Side-chain requirements for a minibinder against a PTS EIIA type-4 domain

A binder at this site has to cover exposed aromatic and aliphatic side chains while accommodating the charged and polar groups right beside them. The target is a PTS EIIA type-4 domain-containing protein from Bacillota, and the binder is a helical minibinder of 72 residues. All structures and binding effects described here are computed, not measured.

Target sequence: MVGILVTTHGMMAAGVIDSGAMIVGKQIHVEHISLTDTGIENYIQRLTKLLHNMRTDYKELLILCDLKSGTPYNECFRYILQHGCDNEIKLIAGLNLPMYLETVLASRDMSLEDLSLVAEKSGKLNIELLVL

Starting binder sequence: PNWTLDDVLSRSMALYLAGPIKSEDQADATRLVIAELERRGEDPAVSAPDLRVVYFFARKLTQRLAEYRASQ

The target presents Y73, N74, F77, R78, L81 and Q82 on a helical surface, with K68 and S69 in a neighboring loop. On binder helix 1, D6 forms a salt bridge with target R78, while M13, Y16 and L17 gather around F77. On binder helix 3, F56 and F57 cover target F77 and L81, V53 rests on L81 and Q82, and P49, D50 and R52 meet Q82. Each candidate is made from the best design so far and compared with it.

1. With L17N, Y55R and A66G, the binder is predicted to bind better. On helix 1, L17 lies against target S69, Y73 and F77. N17 stays against S69, hydrogen-bonds to it and to N74, and adds a backbone hydrogen bond with K68. Binder positions 55 and 66, on helix 3, have no lasting target contact before or after. An amide suited to this polar edge is the likeliest explanation, although it is not tested alone. All three edits are carried forward.

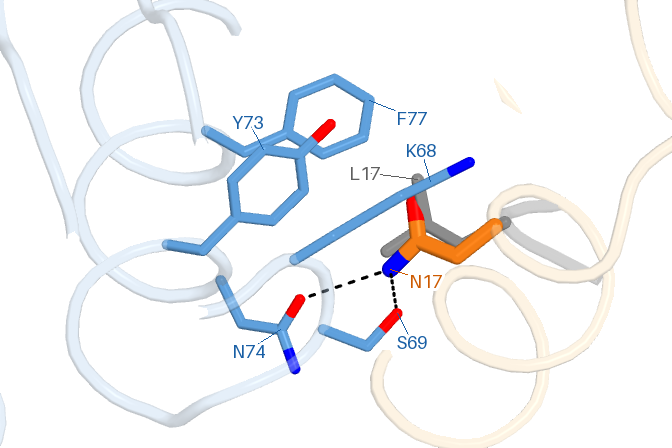
L17N beside target K68, S69, Y73, N74 and F77, with the old side chain gray, the new one orange and target residues blue. These views use one predicted model apiece and draw its polar contacts as dashes; the text goes by what most predictions agree on, which may be fewer bonds.

2. M13S, P49H and R52L together are predicted to impair binding severely. Beforehand, binder M13 lies across target N74, F77 and R78, P49 touches Q82, and R52 hydrogen-bonds to the Q82 backbone. The model cannot place this candidate reliably, so its new contacts, and each edit's share of the loss, are unknown.

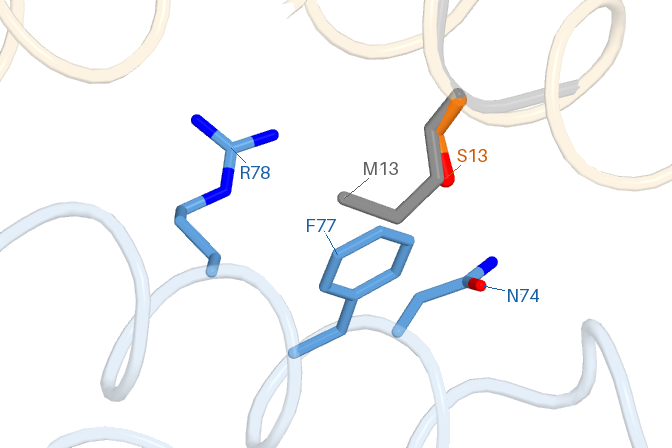
M13S, overlaid on the earlier pose, with target N74, F77 and R78.

3. F57D sends computed binding sharply down. The helix 3 phenylalanine covers target F77 and L81, and no dependable bound arrangement emerges with aspartate. A small carboxylate is presumably costly to strip of water against these nonpolar side chains.

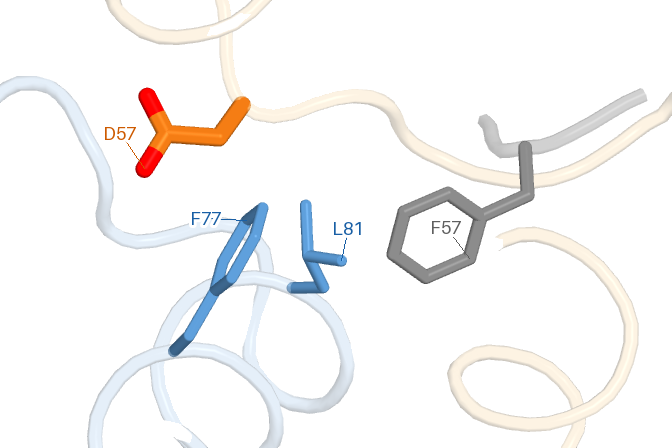
F57D, superimposed on the earlier pose, with target F77 and L81.

4. The candidate with P49N, D50Y and F56W is much less likely to bind, by the model. Packing by P49 and a hydrogen bond from D50, both with target Q82, give way to glancing contacts, while W56 still covers target F77 and L81. The looser hold on Q82 may be responsible, but a cost from the larger ring cannot be excluded.

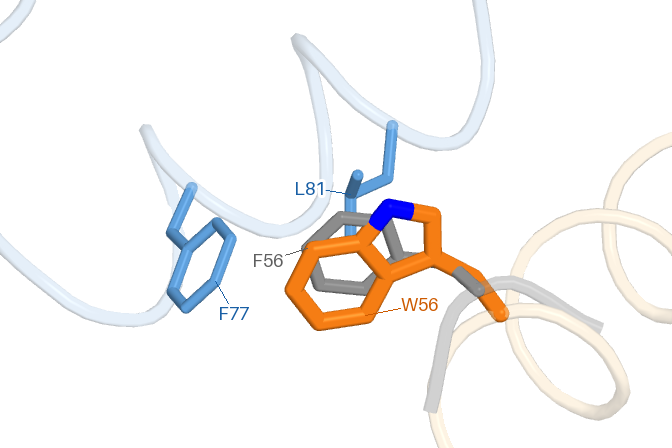
F56W against target F77 and L81.

5. V53S is expected to hurt binding. Valine on helix 3 spans target L81 and Q82, whereas serine reaches only L81. The salt bridge from binder D6 to target R78 also disappears, suggesting that this branched nonpolar side chain helps seat the binder as a whole.

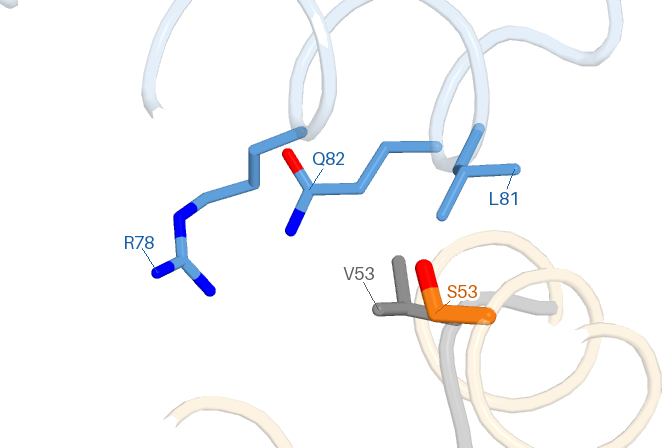
V53S with target R78, L81 and Q82.

6. L9I is predicted to improve binding. Both isomers pack against target R78 from helix 1, so the contacts do not explain the gain. Branching nearer the backbone may fit the arginine's aliphatic stem better. The edit joins the best design so far.

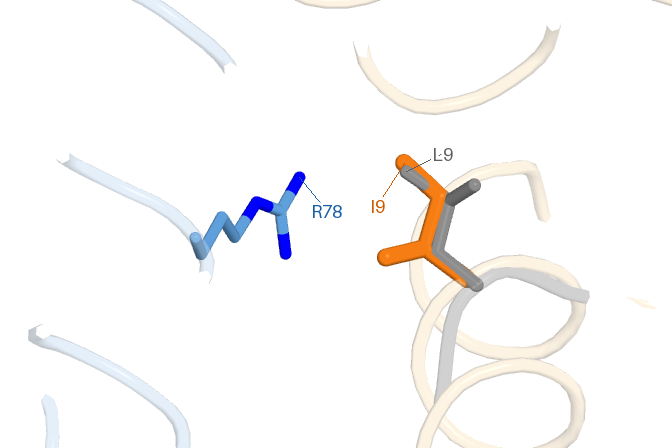
L9I next to target R78.

7. With M13F, P49F and R52Q, computed binding falls steeply. The edits replace the methionine lying on target N74, F77 and R78 and two partners of target Q82. No reliable complex is obtained, so crowding by the new rings is only a possibility.

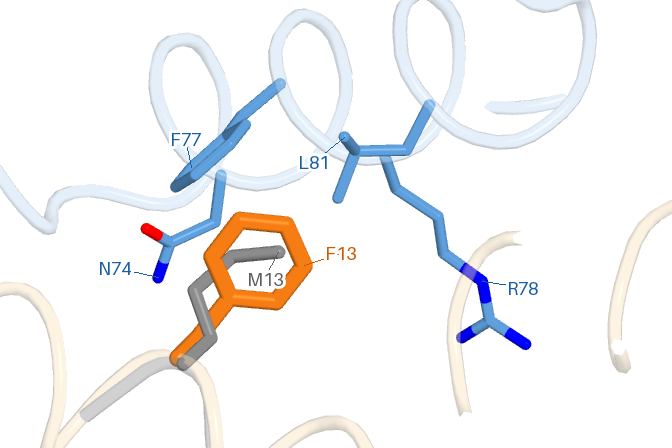
M13F, overlaid on the earlier pose, with target N74, F77, R78 and L81.

8. D7E leaves predicted binding essentially unchanged. Neither acid makes a persistent target contact from this helix 1 position, and the charge is conserved, which fits the neutral result. The design keeps D7.

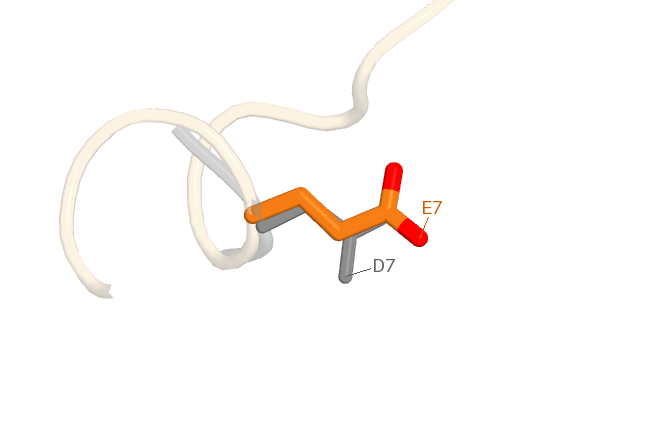
D7E, with no target residue near enough to draw.

9. A binder carrying Y16L, V53Y and F56L is predicted to bind far worse. Binder Y16 and F56 both touch target F77, and V53 sits against L81 and Q82. The edits remove two rings from one patch and add bulk at the other. Either change could matter, but the candidate's placement is too uncertain to tell.

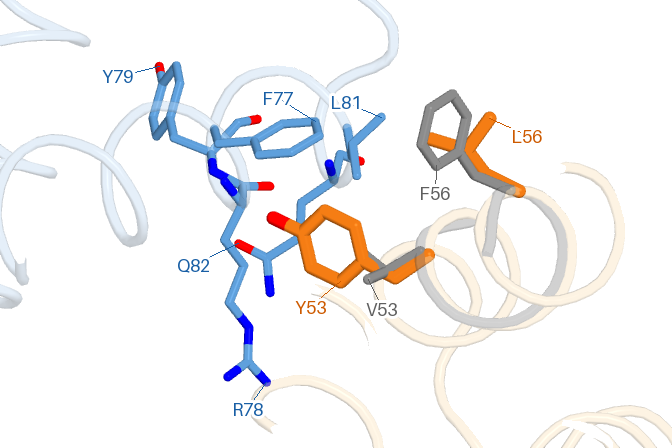
V53Y and F56L, superimposed on the earlier pose, with target F77, R78, Y79, L81 and Q82.

10. N17W is predicted to impair binding. Tryptophan spreads over target K68, S69, Y73 and F77 and retains a hydrogen bond to N74. However, the asparagine's hydrogen bonds with K68 and S69 are gone, and binder M13 loses touch with F77. Broader packing apparently does not make up for these losses.

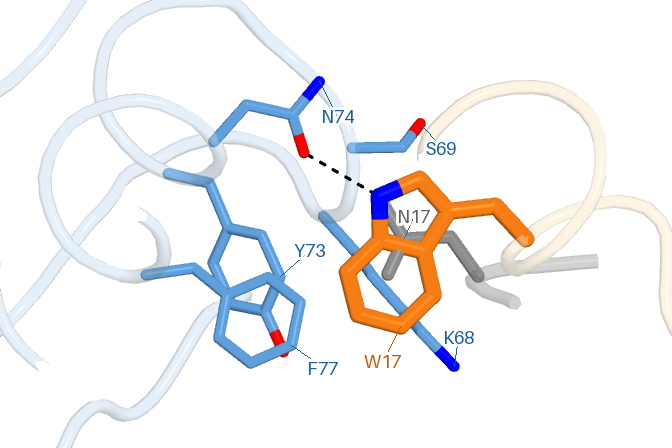
N17W among target K68, S69, Y73, N74 and F77.

11. M13K makes the design much less likely to bind, by the model. Methionine lies against target N74, F77 and R78, while the lysine candidate has no well-defined position on the target. Although similarly long and flexible, lysine would bring a positive charge next to R78 and the F77 ring, which is probably unfavorable.

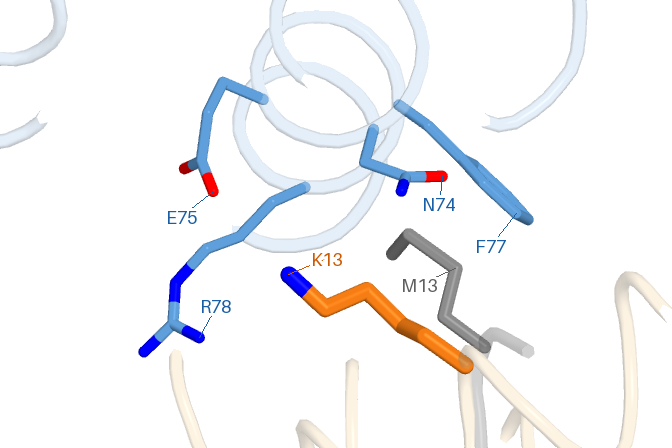
M13K with target N74, E75, F77 and R78.

12. D6N, I9L and F56K are together expected to hurt binding greatly. At target R78, the salt bridge from D6 becomes a hydrogen bond from N6, position 9 keeps its packing, and binder M13 loses contact. K56 touches target L81 but no longer F77. Reversing L9I probably costs something, and the lost charge pair and ring plausibly add to it.

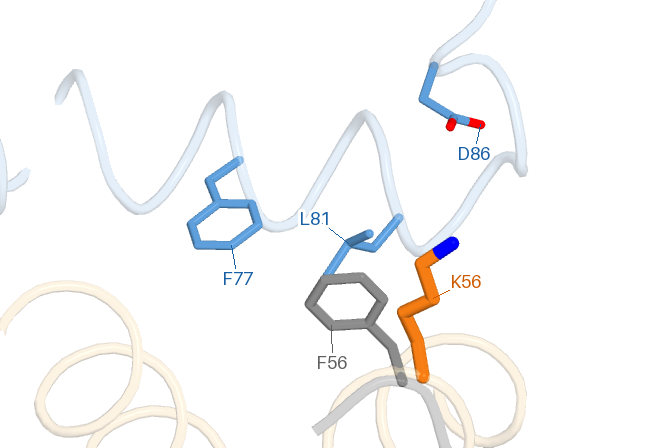
F56K with target F77, L81 and D86.

13. Computed binding drops a long way with M13L, Y16V and N17L, all on helix 1. L13 keeps target N74 and F77 but misses R78, V16 lacks the tyrosine's contact with F77, and L17 rests on S69 and Y73 without the asparagine's hydrogen bonds. Binder F57 also parts from F77. Polar and nonpolar contacts erode together, so no single cause can be assigned.

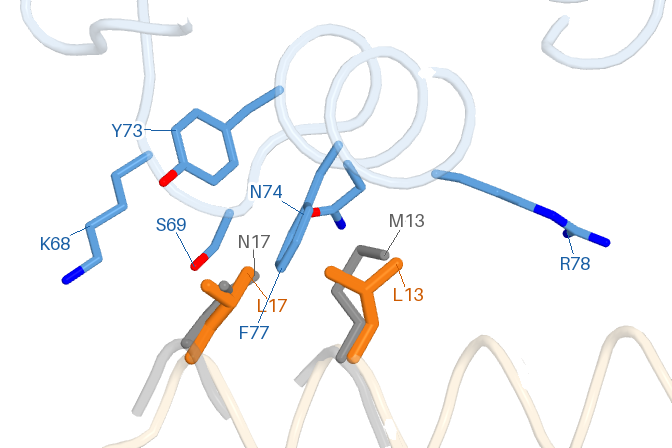
N17L and M13L with target K68, S69, Y73, N74, F77 and R78.

14. The combination of M13L, Y16R and R52L is predicted to bind much worse. It alters two helix 1 partners of target F77 and removes the side chain that hydrogen-bonds to the Q82 backbone. A charge beside F77 may be unwelcome, but there is no trustworthy structure in which to check this.

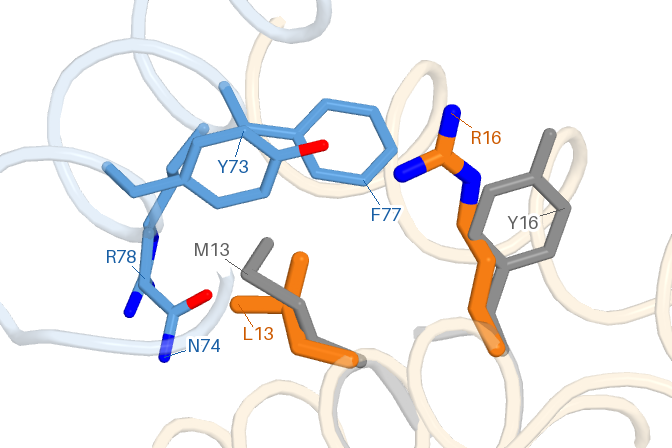
M13L and Y16R, overlaid on the earlier pose, with target Y73, N74, F77 and R78.

15. M13F, Q63E and R69E lower computed binding. F13 touches target N74, F77 and R78 as methionine does, and binder positions 63 and 69 on helix 3 have no stable target contact in either form. Elsewhere, binder N17 loses its backbone hydrogen bond with K68, and F57 loses F77. The rigid ring may nudge the binder out of place, though the edits are not separated here.

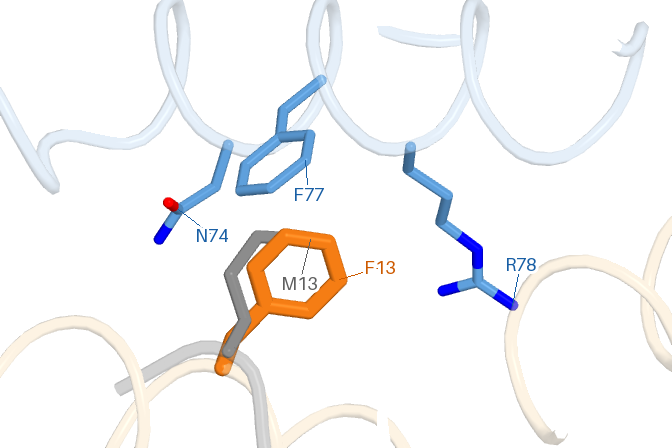
M13F against target N74, F77 and R78.

16. F56M is predicted to impair binding strongly. Methionine keeps the phenylalanine's contact with target L81 but gives up F77. Nonpolar character alone thus seems insufficient at this helix 3 position, where a broad, flat ring can cover both residues.

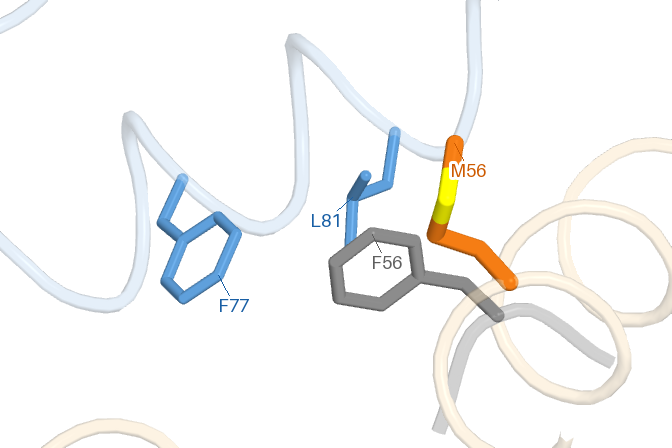
F56M beside target F77 and L81.

17. With R52I, the model finds binding far less likely. Arginine reaches from helix 3 to hydrogen-bond with the backbone of target Q82, whereas isoleucine only grazes L81 and Q82. The position appears to need the length and hydrogen-bond donors that isoleucine lacks. The same loss may contribute to both candidates containing R52L.

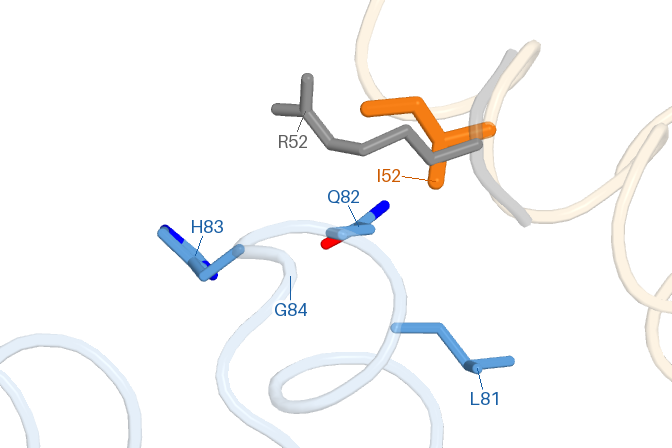
R52I with target L81, Q82, H83 and G84.

18. M13F alone is expected to hurt binding badly. The ring retains methionine's partners, target N74, F77 and R78, yet binder N17 again loses its backbone hydrogen bond with K68. This supports the inference that bulk here disturbs the next turn of helix 1. The contacts do not explain why the penalty is milder alongside Q63E and R69E.

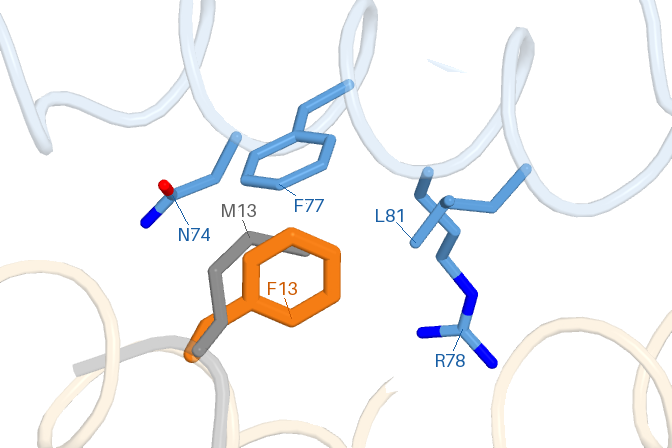
M13F with target N74, F77, R78 and L81.

19. N17D brings computed binding down sharply. Aspartate keeps the backbone hydrogen bond with target K68 and the hydrogen bond to S69, and it packs against K68 instead of S69, but the bond to N74 is lost. Since the two side chains are nearly the same shape, the missing amide donor or the cost of partly burying a charge is the probable cause.

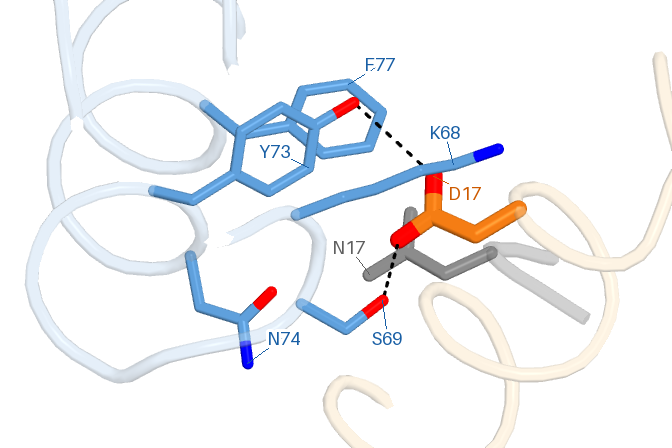
N17D among target K68, S69, Y73, N74 and F77.

The best design overall is candidate 6, which carries L9I, L17N, Y55R and A66G. It is predicted to bind far better than the starting design, and its interface is modelled with confidence.

Final binder sequence: PNWTLDDVISRSMALYNAGPIKSEDQADATRLVIAELERRGEDPAVSAPDLRVVRFFARKLTQRLGEYRASQ

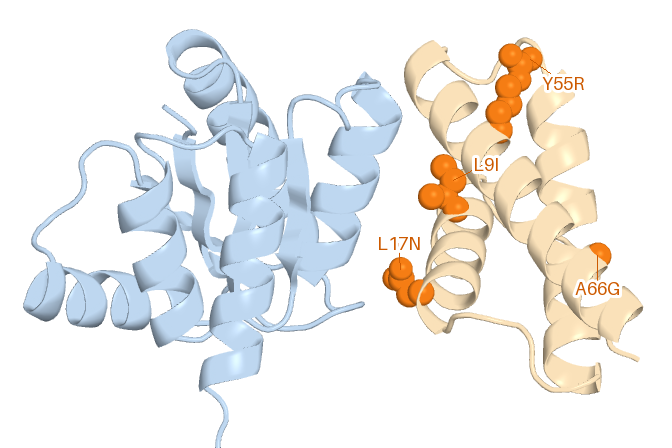
The final complex, with the target pale blue, the binder pale orange and side chains that differ from the start as orange spheres.

The predictions favor a nonpolar cover for target F77 and L81, supplied by binder M13, Y16, V53, F56 and F57. Single edits support a flexible, uncharged methionine at 13, a compact nonpolar side chain at 53, and aromatic rings at 56 and 57. Around this center, they favor a neutral amide at binder position 17 for target K68, S69 and N74, isoleucine at 9 against target R78, and arginine at 52 for the Q82 backbone. Binder D6, Y16, P49 and D50 also seem worth keeping, although they are changed only in combination with other edits. By the model, the things to avoid are charged or small polar residues in the nonpolar center, bulky rings at 13 or 17, an acid at 17, and the exchange of hydrogen bonds at the rim for nonpolar contact.